Nanobody mutations at the helix and strand surface of an acylphosphatase

The target is an acylphosphatase from Lactobacillaceae, a small enzyme that hydrolyses acyl phosphates.

Its sequence is: MKPTLELIAFGTVQGVGFRWATKQIADQLGLNGSVTNLADGSVKILAQGDHHKLDQLVQQIKTAPTSAAEVTDVSLRFIKHDEFKGFSVN

The binder is a 113-residue nanobody, which starts as: DVQLQASGGGSVQAGGSLRLSCVASQNVFEGGIGGWYRQVPGSQRERVALIFMQSPFYAGSVEGRFTISRDNAKNSIYLQMNNLKPEDSAVYYCRAQTDEEYWGQGTQVTVSS

Predicted complex (target, then binder):
Amino acid sequence: MKPTLELIAFGTVQGVGFRWATKQIADQLGLNGSVTNLADGSVKILAQGDHHKLDQLVQQIKTAPTSAAEVTDVSLRFIKHDEFKGFSVN
Amino acid sequence: DVQLQASGGGSVQAGGSLRLSCVASQNVFEGGIGGWYRQVPGSQRERVALIFMQSPFYAGSVEGRFTISRDNAKNSIYLQMNNLKPEDSAVYYCRAQTDEEYWGQGTQVTVSS
């Protein structure tokens, strides 16, 4: 089990290229994890890696990674999760 | 044991300002998630602000009025609250989350019209 940052983004975040943009950012930063649409319309990101790289991901998500997206709120916490191999879109 | 002590609450008229402080007994904010929450009697605690590394986050009801900050040398986070409104009246709690979760005891904020 590894420390894993859970970020839940709320707003206009589904159907706007959000998950694919998140994967591209995570891959560029060398972060492992996943991004998943949730039933309530939010997006959940799980990310593992260097805390400075995690902060860069969080900053880009907060300001919306695509022009069609709008992030109105963000929830953050650390959880324990098995080690991810790469960054996947679910 | 990690202990968090929140302070800086008080009574102020609407439009006023207050600065809350939360001091931790150990360095739990630098690599963790710091936060401020508030609660009125009969309601659940609501998230007011979070800070992770250099990234702050705010509830919509306080955005533009409140500022969260962190001072790693003092093991502290702060909440600057400007243009206070009666609906901001609550007990304010600070929180730190690493592998574990730590809460302060709270500090009362009362805003009169």

The site combines a helix, carrying H51, H52, L54, D55, V58, Q59 and K62, with strands carrying P3, L5, D73, V74, L76, R77, F78 and K80. Numbering is sequential along each chain and follows no antibody scheme. All structures and effects here come from computation, and none has been measured experimentally.

At the outset, the nanobody's CDR2 lies along the helix, with its F52 and F57 reaching hydrophobic target residues such as L54, V58 and L76. Its CDR1 and CDR3 meet the strand around the target's F78, and its framework R47 forms a salt bridge with the target's D73. Each step mutates the template, meaning the best nanobody so far.

We begin with S55->N in CDR2, where the serine hydrogen-bonds to the target's D55. Predicted affinity is essentially unchanged. Asparagine bonds to the target's D55 and K62 and rests against V58 and Q59, but these extra contacts bring no advantage, so serine stays.

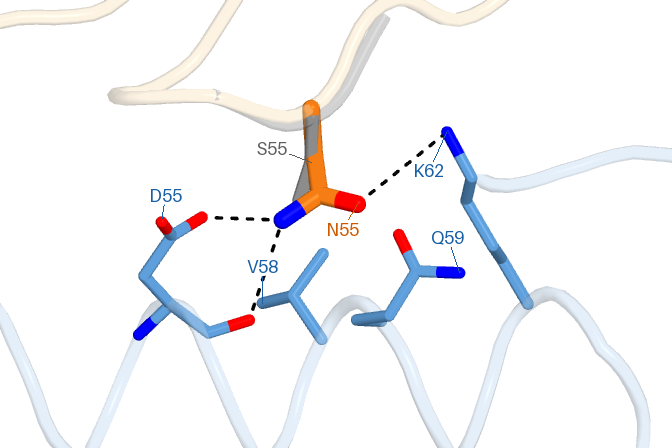
S55->N beside the target's D55, V58, Q59 and K62, with the old side chain in gray, the new one in orange and target residues in blue. Throughout, dashed lines are the polar contacts of just the one model drawn; a bond that most other predictions lack is treated as absent in the text.

Next is I33->L in CDR1. The isoleucine sits against the target's L76, R77 and F78. The modelled interface deteriorates. Leucine reaches the same residues, but the nanobody's F52 loses contact with the target's L76. Moving the side-chain branch outward may disturb the neighboring packing.

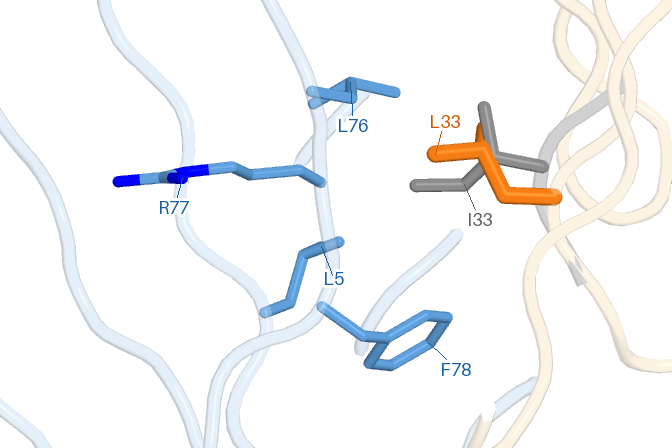
I33->L with the target's L5, L76, R77 and F78.

In CDR3, T98->G removes a side chain that only grazes the target's F78. Predicted affinity increases, and this becomes the template. Glycine is just as peripheral, while the nanobody's S55 gains a hydrogen bond to the target's Q59. Local contacts do not explain the gain, though added backbone freedom might help the loop settle.

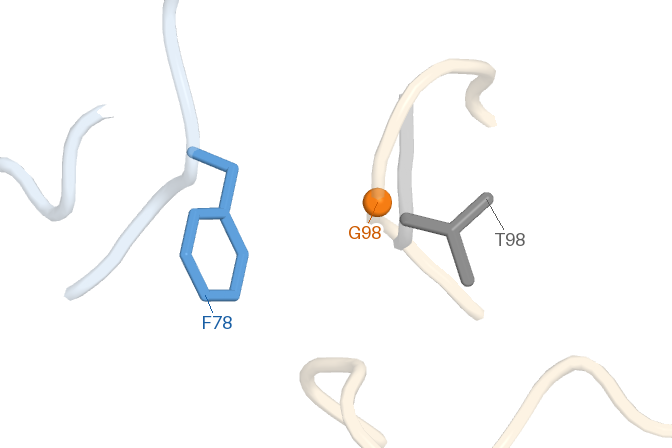
T98->G near the target's F78.

S55->H replaces the serine that now bonds to the target's D55 and Q59. The result is a large predicted loss. Histidine keeps those bonds and leans on the target's V58 and Q59, but the nanobody's M53 loses the target's H51. Since asparagine is tolerated, the bulkier, rigid ring may be shifting CDR2 along the helix.

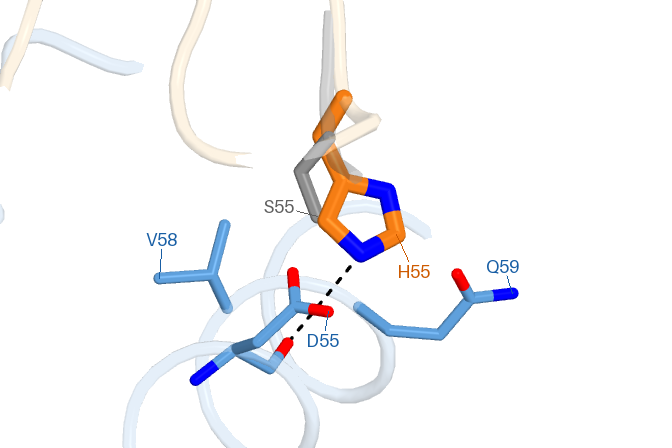
S55->H with the target's D55, V58 and Q59.

Q97->N shortens a CDR3 glutamine that lies against the target's R77 and F78 and hydrogen-bonds to the F78 backbone. This is predicted to be harmless, and the template stands. Asparagine gives up R77 but keeps the bond and the contact with F78, suggesting that these matter more.

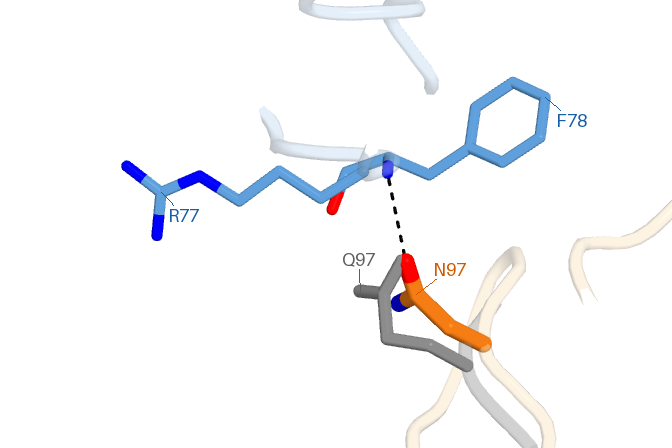
Q97->N with the target's R77 and F78.

G31->F adds a ring in CDR1, where glycine only brushes the target's H51 and F78. The modelled interface holds level. Phenylalanine meets H51 and bonds to it through the backbone, but the nanobody's S55 loses the target's Q59 and its Q97 loses R77. Gains and losses may cancel, and the mutation is not kept.

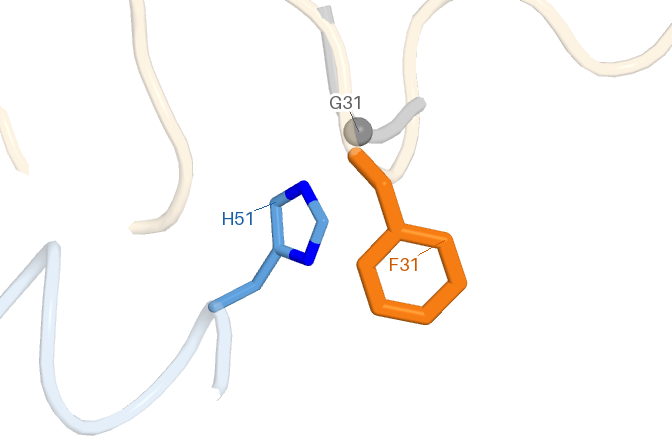
G31->F beside the target's H51.

I33->V trims the isoleucine lying on the target's L76, R77 and F78. Predicted affinity hardly moves, so isoleucine remains. Valine lets go of R77 but retains L76 and F78. Unlike leucine, it branches at the beta carbon as isoleucine does, so shape may count for more than length here.

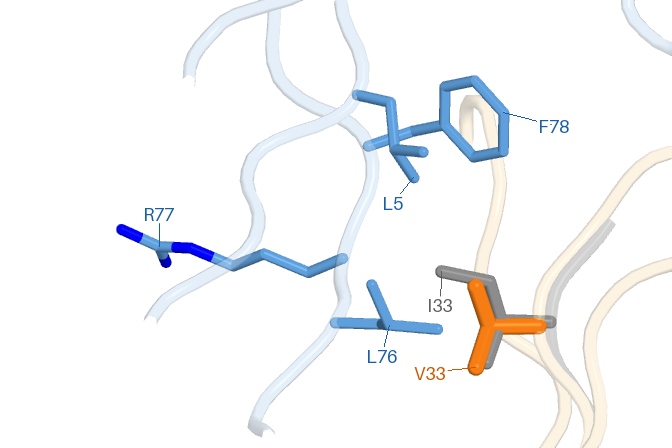
I33->V with the target's L5, L76, R77 and F78.

The next step pairs G31->Y with Y58->H in CDR2. The glycine is at the fringe of the target's H51 and F78, and the old tyrosine skims its D73. The modelled interface improves, and both mutations enter the template. The nanobody's Y31 and F52 now rest against the target's H51, while its H58 has no stable partner. An aromatic ring suits a histidine neighbor, but phenylalanine at 31 brings no gain, and neither mutation can be credited alone.

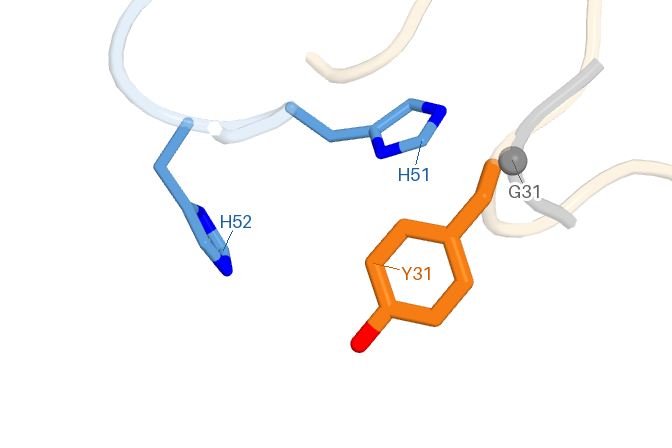
G31->Y with the target's H51 and H52.

Now Q54->G in CDR2 comes with Q97->N. The nanobody's Q54 has a backbone hydrogen bond with the target's D55, and its Q97 touches and bonds to F78. There is no clear predicted change, and neither is kept. Glycine makes no lasting contact, while asparagine holds the F78 backbone bond and also reaches R77. The long side chain at 54 seems dispensable, at least in this pairing.

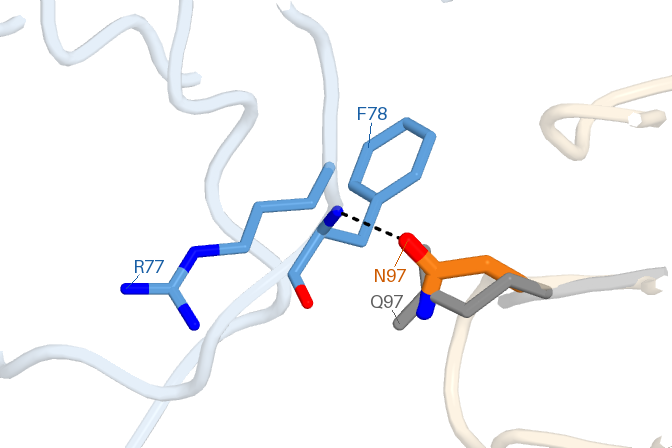
Q97->N with the target's R77 and F78.

D99->Q removes a CDR3 charge from a residue in faint contact with the target's P3. The mutation is predicted to be harmless but no help, so aspartate stays. Glutamine is equally distant from P3, and this edge position apparently accepts either polar residue.

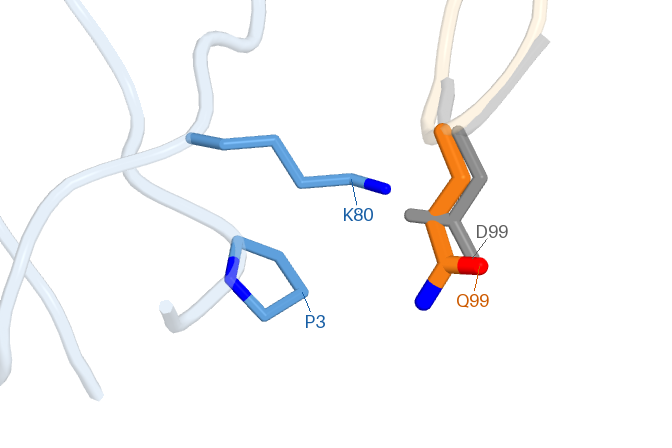
D99->Q near the target's P3 and K80.

With Y31->L, we replace the ring lying against the target's H51. Predicted affinity decreases. Leucine still touches H51 and adds a backbone hydrogen bond, so the contacts alone do not explain the loss. Tyrosine's flat, polar-tipped ring may simply match the histidine better.

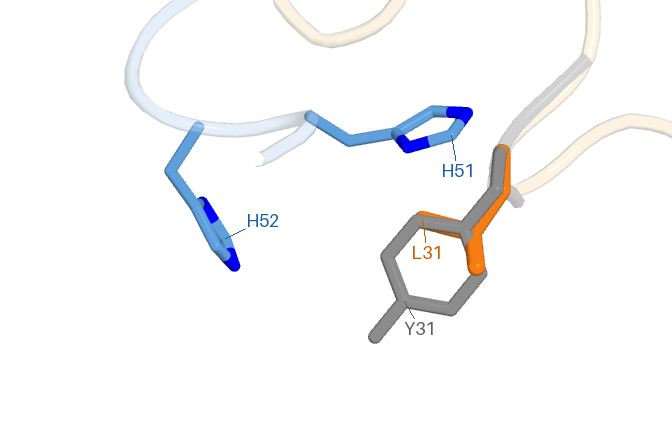
Y31->L with the target's H51 and H52.

I33->D puts a charge where isoleucine covers the target's L76, R77 and F78. The modelled interface deteriorates sharply. The nanobody can no longer be placed reliably, so there are no contacts to interpret. Burying a carboxylate against leucine and phenylalanine is probably too costly, even with an arginine nearby.

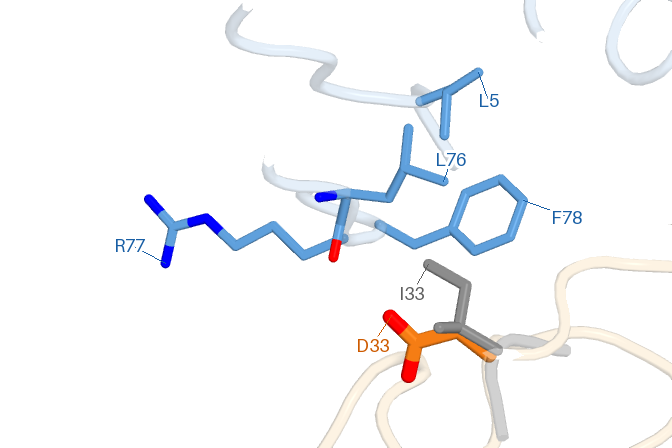
I33->D with the target's L5, L76, R77 and F78.

Q97->I changes the glutamine that contacts the target's F78 and bonds to its backbone. Predicted affinity falls steeply. Isoleucine loses the bond and only grazes L76 and F78. Because asparagine keeps the bond and is tolerated, the likely requirement is a polar group that can satisfy the strand's backbone.

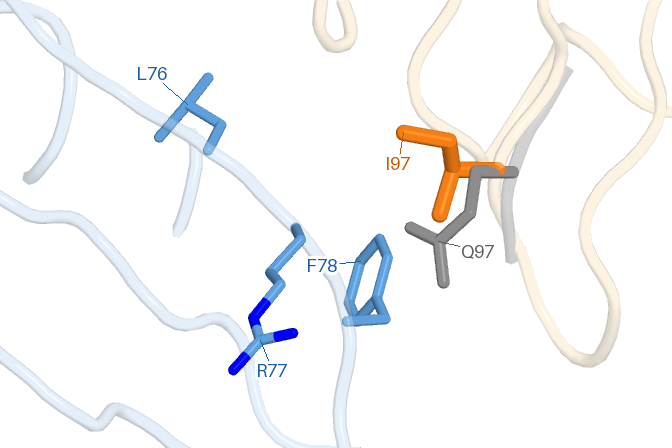
Q97->I with the target's L76, R77 and F78.

I33->F and S55->Q enlarge both the residue on the target's L76, R77 and F78 and the one bonded to its D55. Together they are predicted to be very harmful. No trustworthy binding arrangement emerges. Crowding is plausible at either position, and we cannot tell which is responsible.

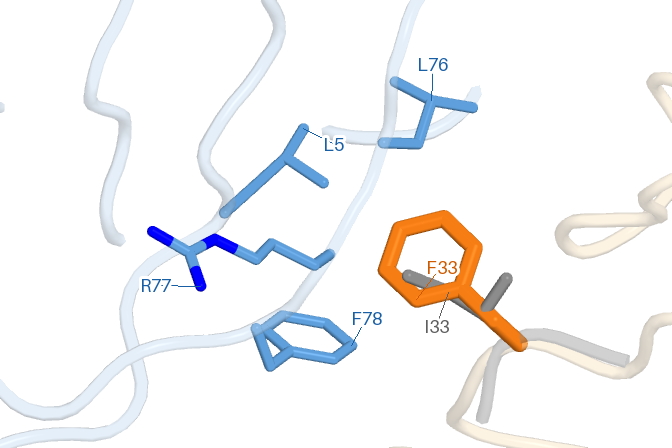
I33->F with the target's L5, L76, R77 and F78.

D99->Y returns to the aspartate that just reaches the target's P3. The outcome is a predicted loss. Tyrosine does settle against P3, so more contact is not enough. With glutamine tolerated, the ring's bulk is a likelier cause than the missing charge.

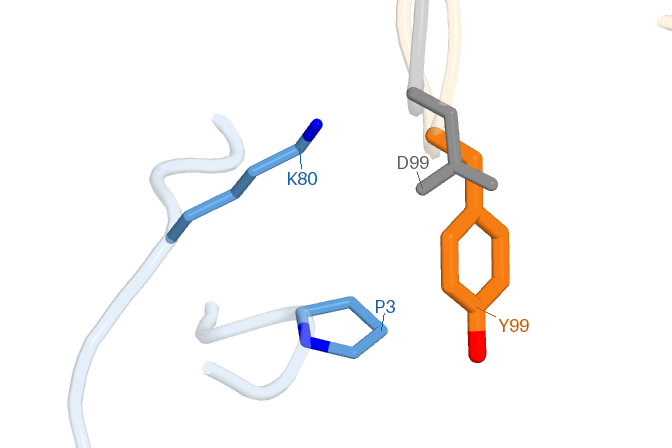
D99->Y near the target's P3 and K80.

In CDR2, L50->D and M53->F alter a leucine touching the target's L76 and a methionine spanning its H51, H52 and D55. Predicted affinity stays about level, and the template stands. Aspartate largely withdraws from L76, while phenylalanine keeps methionine's partners. The nanobody's Y31 and F52 find new contacts, but its Q54 and S55 lose their bonds to the target's D55, so opposing effects may be hidden here.

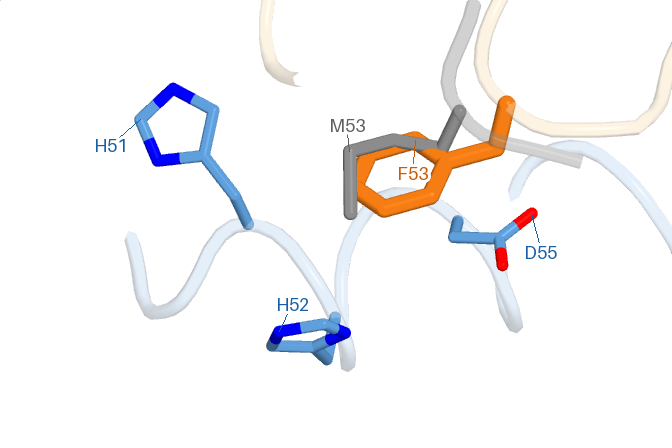
M53->F with the target's H51, H52 and D55.

Y31->D swaps the ring beside the target's H51 for a small acid. This is predicted to be harmful. Only a backbone hydrogen bond to H51 remains at this position, and the nanobody's F52 loses H51 too. Aspartate presumably cannot cover the histidine as tyrosine does.

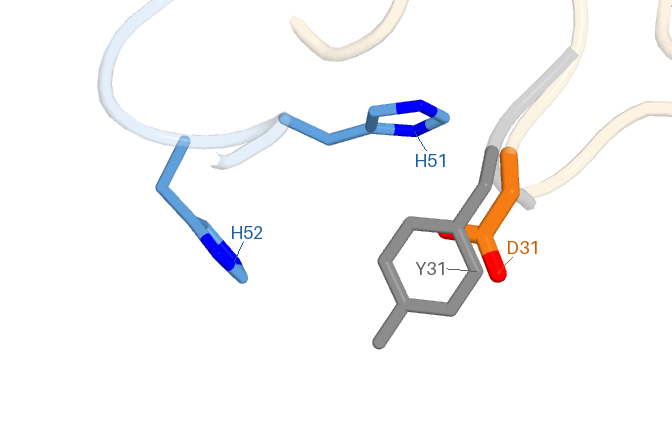
Y31->D with the target's H51 and H52.

S55->K and F57->Y change the serine bonded to the target's D55 and the ring nestled among its V58, K62, V74 and L76. A large predicted loss follows. Lysine forms a salt bridge with D55, and tyrosine keeps the ring's contacts and bonds to Q59. However, the nanobody's Q54 and P56 lose their backbone bonds to the helix, and its Q97 no longer lies against the target's F78. Either mutation could be displacing the loop.

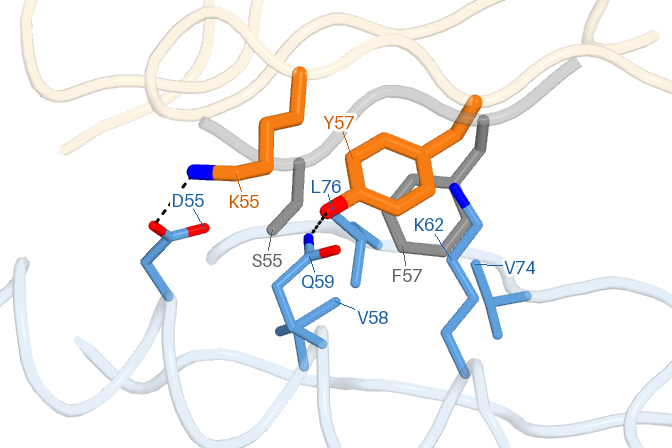
S55->K and F57->Y with the target's D55, V58, Q59, K62, V74 and L76.

Q54->S shortens the glutamine that bonds to the target's D55 through the backbone. The modelled interface improves, and serine joins the template. It keeps that bond, adds a side-chain bond to D55 and touches Q59. The nanobody's S55 gives up its own D55 bond, and its F52 trades the target's H51 and D55 for V58. A short hydroxyl side chain seems well placed to engage the aspartate, which glycine cannot offer.

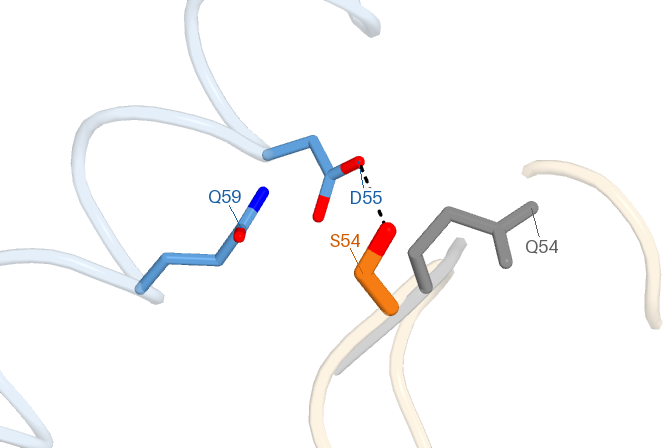
Q54->S with the target's D55 and Q59.

The best design therefore carries G31->Y, Q54->S, Y58->H and T98->G. Its predicted affinity is far above that of the start, and its interface is modelled with confidence.

Its sequence is: DVQLQASGGGSVQAGGSLRLSCVASQNVFEYGIGGWYRQVPGSQRERVALIFMSSPFHAGSVEGRFTISRDNAKNSIYLQMNNLKPEDSAVYYCRAQGDEEYWGQGTQVTVSS

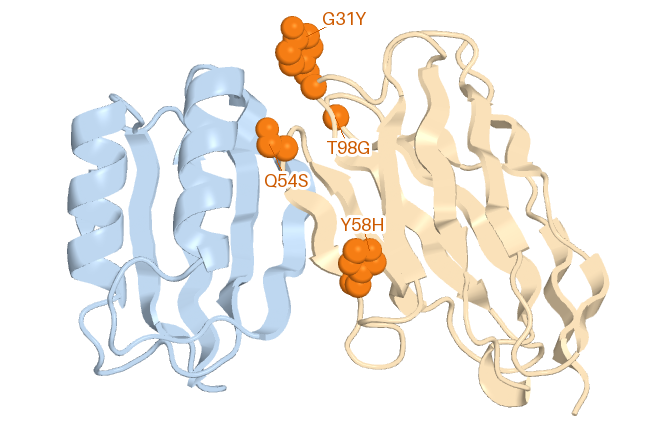
The final complex, with the target in pale blue, the nanobody in pale orange and side chains that differ from the start as orange spheres.

So what does this target want? The predictions favor hydrophobic cover for its L5, L54, V58, V74, L76 and F78, supplied by the nanobody's F52, F57 and a beta-branched isoleucine or valine at 33. They favor an amide at nanobody position 97 to bond with the target's F78 backbone. Along the helix, they favor tyrosine at 31 against the target's H51, serine at 54 for its D55, and a small polar residue at 55. Glycine at 98 is also favored, for less clear reasons.

The final model also has the nanobody's M53 against the target's H51, H52 and D55, its P56 backbone bonded to K62, and salt bridges from its R47 to D73 and its D99 to K80. The first salt bridge is untested, and glutamine at 99 is tolerated in an earlier template.

The predictions argue against leucine or aspartate at nanobody positions 31 and 33, histidine at 55, isoleucine at 97 and tyrosine at 99. Larger residues at 55 also fare badly when paired with F33 or Y57. Across these models, extra contacts are a poor guide, and what appears to count is a side chain that fits without disturbing its neighbors.